Target, the glutathione S-transferase DHAR2 from Brassicaceae: MALDICVKVAVGAPDVLGDCPFSQRVLLTLEEKKLPYKTHLINVSDKPQWFLDISPEGKVPVVKLDGKWVADSDVIVGLLEEKYPEPSLKTPPEFASVGSKIFGAFVTFLKSKDANDGSEKALVDELEALENHLKTHSGPFVAGEKITAVDLSLAPKLYHLEVALGHYKNWSVPESLTSVRNYAKALFSRESFENTKAKKEIVVAGWESKVNA

Starting binder, a nanobody of 126 residues: QVQLVESGGGLVQAGGSLRLSCAVSGRDLSLLIIGWFRQAPGKEREFVAGILWLIDKTYVADSAKGRFTISRDNAKNSVYLQMDSLKPEDTALYYCAAMDLVVAGDYSKESAYDYWGQGTQVTVSS

Computed backbone of the complex, before any changes:
């Protein structure tokens, strides 16, 4: 039985998967566990009533599990691991927070209109923390040789960081952070990532209103 | 989910000071702007001050500049609004609210904020 998931539709393209990084996180989890799923594409700027009936807060992603629609990507990923424990994507607790501040620092810098507000440094500091973790631990992933939930949370965020900062700030991850760069490449080259990513122009379009707000 | 609990409201004389507190819980604050809004009787709710948690960047409405200061306490997951040189027109119900950085929106508009506290009353007597 295929799992039903509601995710964002691409801006301006009603039949194309959108750029929501939290939706992609859930899709990556489904792909890596090889769970069959069906996507329902939601126009978040003009939400249909049937969607509001199952998600009163109007947020994506939502997944139908055991007859109930569940929101929040943290909650959804946890329930998927509990219900479908094989293959395990469980991140050891000591690694669960690795890189956890990168997305906030990225969005802060992306939306910054003041070159001297410290937002770039805040992002670089968080990327350096990830660099140091990857250098001091064996394996290509945060917890070692096998991909886990923390990597699937980070992958869409690093993709958005690369695409959006490249476009809006002419900025890229410092070349000295070679472990972070290689880590991102490894994540982006996975079949699960290729099957779930939005095209770069969709990511750029998705950030446009947030950057200009 | 984000929970916000305000405290510190009360009655104060014009020219006096008051410090409001907002305890924030439920998720990582690094993705949030925390804002203070106020609503006087018969008026629309208006932006007072906000703080971008991650980099400690602050925003203060023109009506409050030079008088109100917003700050955070990382250890307590709390945001403070220090209100000095209070005027009778500052009398209002003050709300703490949270905006997710990943939404499109203006930090000075209440429509950008998805999470709200119950409010705390500030009354400034002449």

The site on DHAR2 was largely helical. With residues numbered sequentially along each chain, the nanobody's CDR1 placed L31 against target F103 and G104. CDR2 rested on target A105, T108, D117 and S119, with binder K57 forming a salt bridge to target D117, while CDR3 reached target F103, V107, K111, S209 and K210.

All structures and outcomes described here were computed, and none was measured in an assay. Each design was made from, and compared with, the best one so far, called the parent.

## Design 1: D56G

Binder D56, in CDR2, had no stable contact with the target. Replacing it with glycine was predicted to strengthen binding, and this design became the parent. G56 made no stable contact either, but binder L101 now lay against target T108, and binder Q1 lost a hydrogen bond to target E57. The benefit was probably indirect, arising from a freer backbone or the removal of a charge.

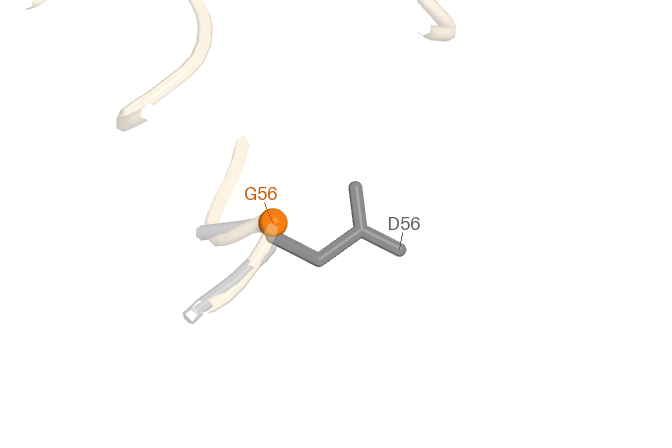
The D56G change, with the old residue in gray and the new in orange; target residues, blue in close-ups, are too distant to appear. These views use one predicted model apiece and draw its polar contacts as dashes; the text follows the consensus of the predictions, so the two can differ.

## Design 2: L54S

Serine replaced binder L54, a CDR2 residue that rested on target A105. The result was a large predicted loss. The variant could not be placed reliably on the target, so the explanation, that a small polar group could not supply leucine's nonpolar contact, remained tentative.

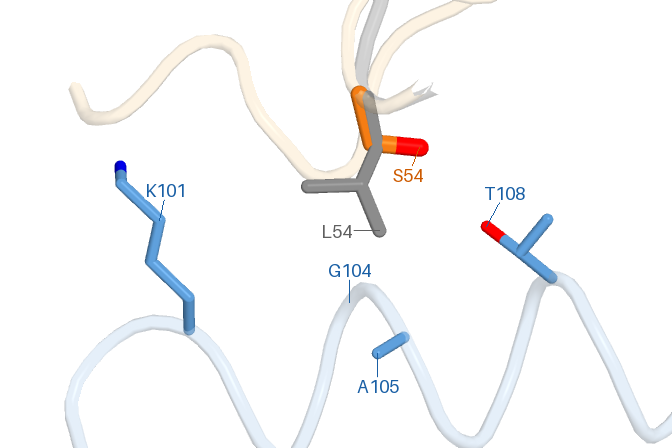
L54S superimposed on the parent's pose, with target K101, G104, A105 and T108.

## Design 3: V103P

In CDR3, binder V103, whose backbone hydrogen-bonded to target K111, was changed to proline. This was expected to hurt binding greatly, and no dependable pose emerged. Proline lacks an amide hydrogen and restricts the backbone, either of which could have disrupted that bond.

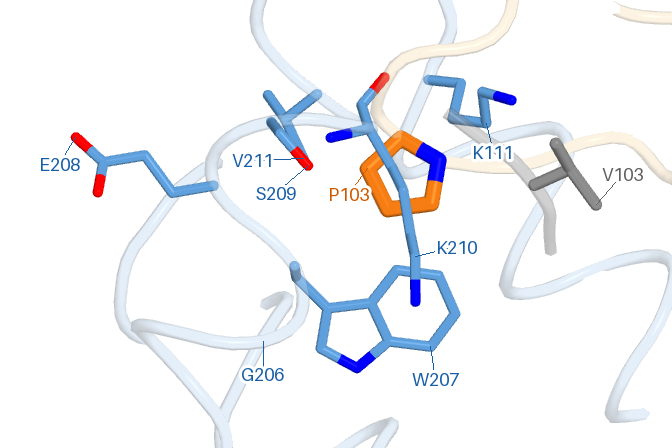
V103P laid onto the parent's pose, near target K111, W207 and K210.

## Design 4: D28G

Binder D28, in CDR1, only grazed target S100 and K101. With glycine there, the design was a poorer predicted binder, and its position on the target was uncertain. Such marginal contacts did not explain the loss, although glycine may have loosened the loop.

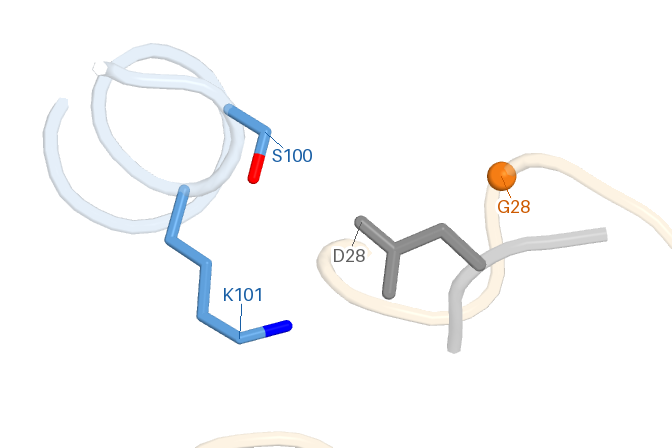
D28G overlaid on the parent's pose, beside target S100 and K101.

## Design 5: V102Y

Tyrosine replaced binder V102, which sat against target F103 and V107 and made a backbone hydrogen bond to target K210. The predicted gain was large, and the change was carried forward. Y102 lay against target P21, F22, F103, W207 and K210, without the backbone bond. Elsewhere, binder S30 met target K101, and binder A104 left target S209. The larger ring probably filled an aromatic pocket that valine had only partly occupied.

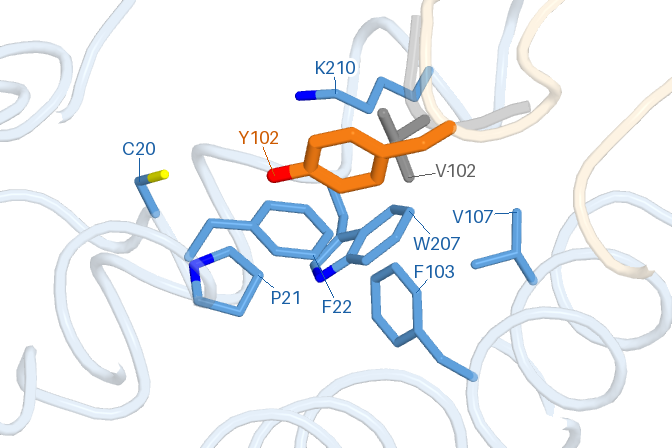
V102Y among target P21, F22, F103, V107, W207 and K210.

## Design 6: L101T

Binder L101, in CDR3, touched target T108 and hydrogen-bonded through its backbone to target K111. Threonine in its place was predicted to weaken binding sharply. The backbone bond survived but the T108 contact did not, suggesting that the short, branched side chain could not reach that part of the helix.

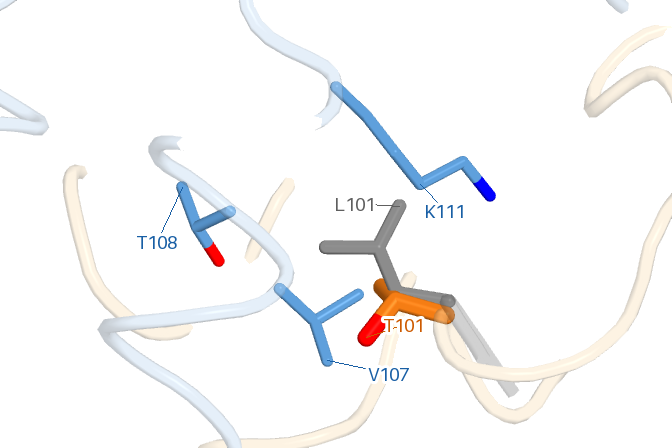
L101T beside target V107, T108 and K111.

## Design 7: Y102S

Binder Y102, surrounded by target P21, F22, F103, W207 and K210, was changed to serine. A predicted loss followed. S102 still touched target F103 and W207 and regained the backbone bond to K210, but no longer reached P21 or F22, and binder S30 lost its contact with target K101. The restored bond apparently could not compensate for the missing ring.

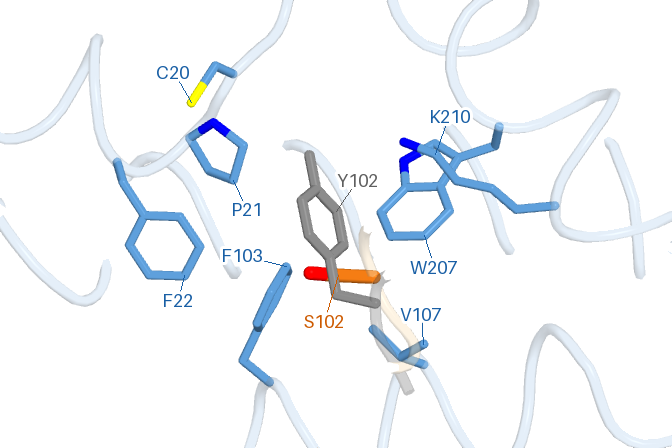
Y102S with target P21, F22, F103, W207 and K210.

## Design 8: D28Y

Tyrosine was introduced at binder D28, which lay at the fringe of target S100 and K101. This design was a much poorer predicted binder and yielded no trustworthy pose. The bulky ring may have been hard to accommodate, but there were no contacts from which to judge.

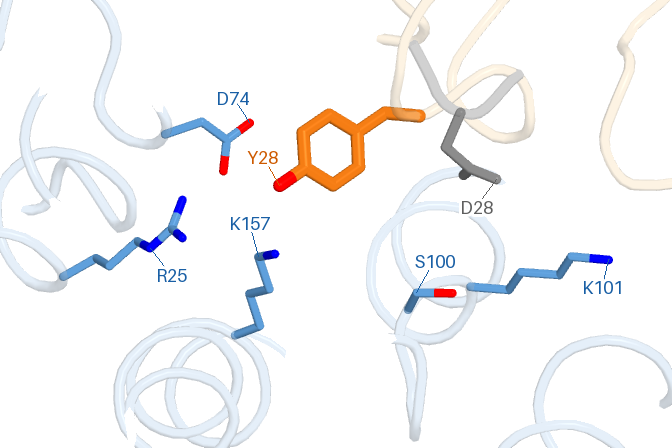
D28Y placed on the parent's pose, near target R25, D74, S100, K101 and K157.

## Design 9: D28T

The same aspartate, in light contact with target S100 and K101, was changed to threonine. Binding was predicted to weaken greatly. T28 had no persistent contact with the target, a difference too small to explain the outcome; an effect on the shape of CDR1 was one possibility.

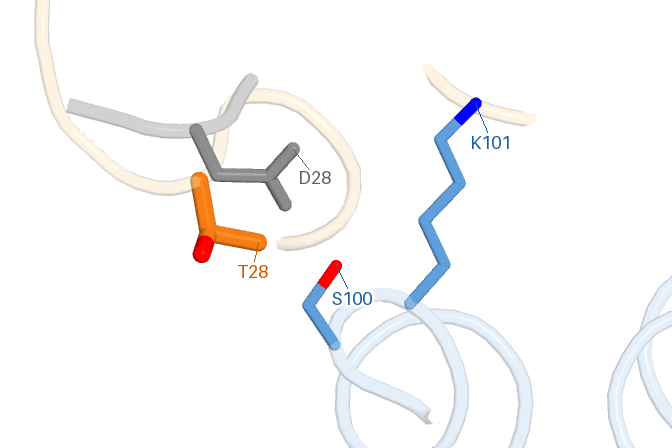
D28T next to target S100 and K101.

## Design 10: L101Q

Glutamine replaced binder L101, which leaned on target T108 and made a backbone bond to target K111. Predicted binding was essentially unchanged, and the parent kept leucine. Q101 retained the backbone bond and hydrogen-bonded to target T108. Set beside the threonine result, this suggested that reaching T108 mattered more than whether the contact was polar or nonpolar.

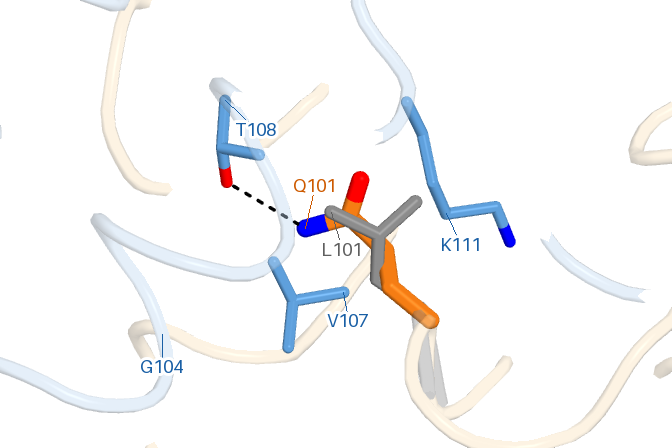
L101Q with target G104, V107, T108 and K111.

## Design 11: I33L

Binder I33, a CDR1 residue without a lasting target contact, was changed to leucine. This was expected to help, and the design became the parent. L33 also stayed clear of the target, while binder A104 exchanged its contact with target K210 for a backbone hydrogen bond to target K111. Altered packing within the nanobody may have shifted CDR3.

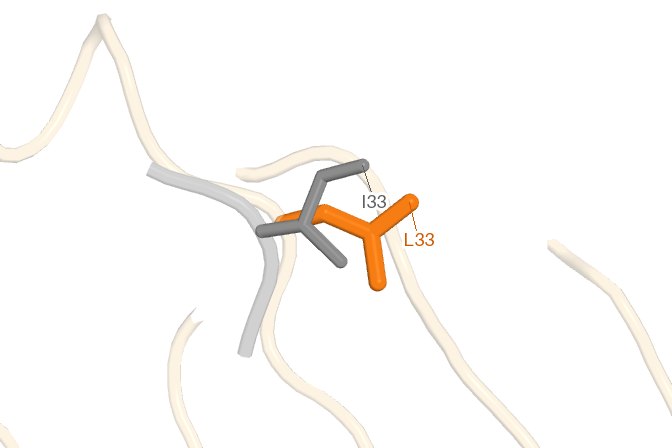
I33L, with no target residue near enough to be drawn.

## Design 12: Y102F

Phenylalanine removed the hydroxyl from binder Y102, which contacted target P21, F22, F103, W207 and K210. The change was predicted to weaken binding. F102 kept the other contacts but lost target K210, so the hydroxyl probably contributed by extending the side chain toward that lysine, although no hydrogen bond between them was seen.

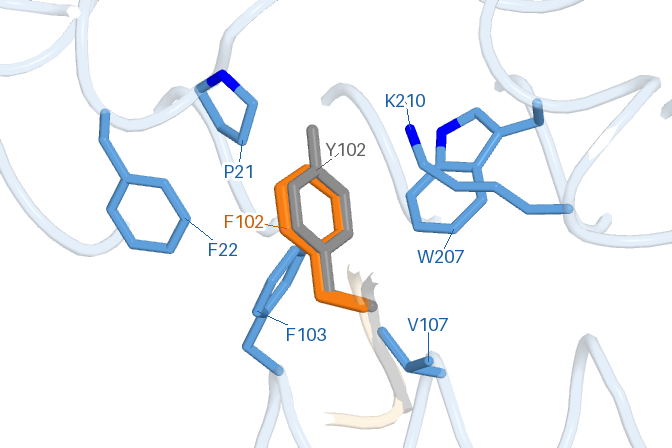
Y102F among target P21, F22, F103, W207 and K210.

## Design 13: D28H

In this parent, binder D28 only brushed target S100. Histidine there left predicted binding about level and was not adopted. H28 formed a hydrogen bond to target D74, which may have offset whatever was lost with aspartate. A negative charge thus did not appear essential at this position.

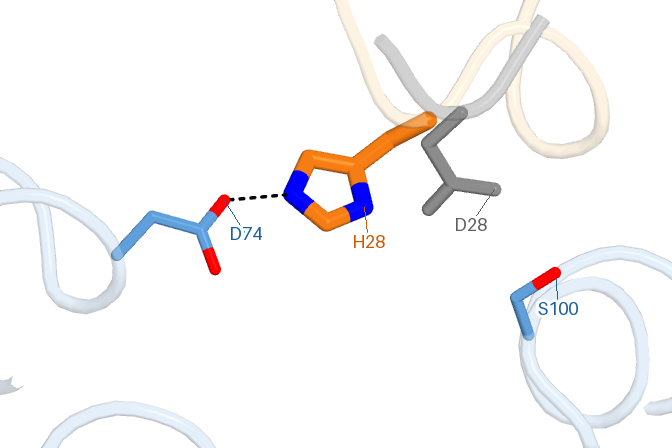
D28H with target D74 and S100.

## Design 14: A104G

Binder A104, bonded through its backbone to target K111, was changed to glycine. There was no clear predicted gain or loss, and alanine stayed. G104 made only glancing contact with target K111, implying that neither the methyl group nor that bond contributed much.

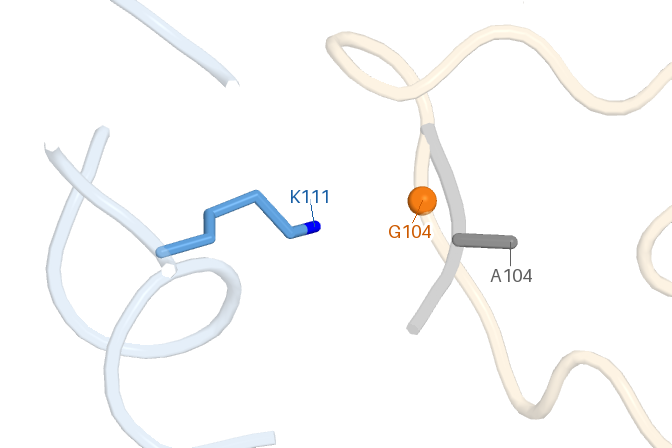
A104G beside target K111.

## Design 15: L54F

Phenylalanine replaced binder L54, which by now lay against both A105 and A122 of the target. The outcome was a large predicted loss. F54 kept those contacts and added target K101 and E126, while binder Y115 gained a hydrogen bond to target K59. The added contacts did not account for the loss; possibly the rigid ring fitted poorly beside the charged side chains.

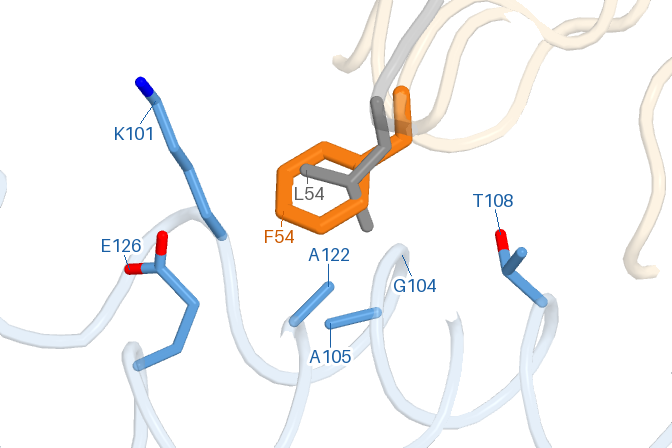
L54F with target K101, A105, A122 and E126.

## Design 16: L54N

Binder L54, still resting on target A105 and A122, was changed to asparagine. This was expected to hurt. N54 left the alanines, hydrogen-bonded to the backbone of target G104, and both touched and hydrogen-bonded to target T108. These interactions seemed an incomplete substitute for leucine's fit against a nonpolar patch.

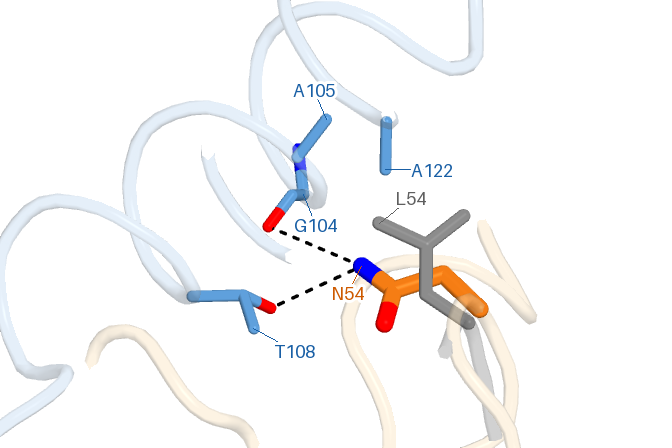
L54N with target G104, A105, T108 and A122.

## The best design and the preferences of DHAR2

The best design overall carried I33L+D56G+V102Y: QVQLVESGGGLVQAGGSLRLSCAVSGRDLSLLLIGWFRQAPGKEREFVAGILWLIGKTYVADSAKGRFTISRDNAKNSVYLQMDSLKPEDTALYYCAAMDLYVAGDYSKESAYDYWGQGTQVTVSS

It was a far better predicted binder than the starting nanobody, and its interface was modelled with confidence.

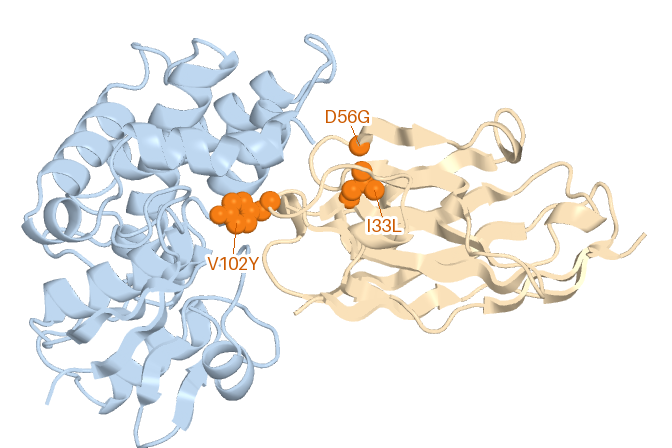
The final complex, with DHAR2 in pale blue, the nanobody in pale orange and the side chains that differ from the start as orange spheres.

The predictions favored tyrosine at binder position 102, set against target P21, F22, F103, W207 and K210, over valine, serine or phenylalanine. At position 54 they favored leucine on target A105 and A122, and disfavored serine, asparagine and phenylalanine. Position 101 accepted leucine or glutamine, with a backbone bond to target K111, but not the shorter threonine. Proline at binder position 103 was best avoided, as were glycine, threonine and tyrosine at 28, where aspartate or histidine served. Position 104 tolerated alanine or glycine, and binder G56 and L33 were preferred despite making no steady target contact.

The rest of the modelled interface came from positions that were never varied. Binder L31 lay on target F103, G104 and V107, binder I55 on target T108, D117 and S119, and binder S30 on target K101. Salt bridges joined binder R27 to target D72 and D74, and binder K57 to target D114 and D117. Overall, the predictions favored a tyrosine in the aromatic pocket and aliphatic side chains along the helices, in an interface flanked by basic residues facing the target's aspartates.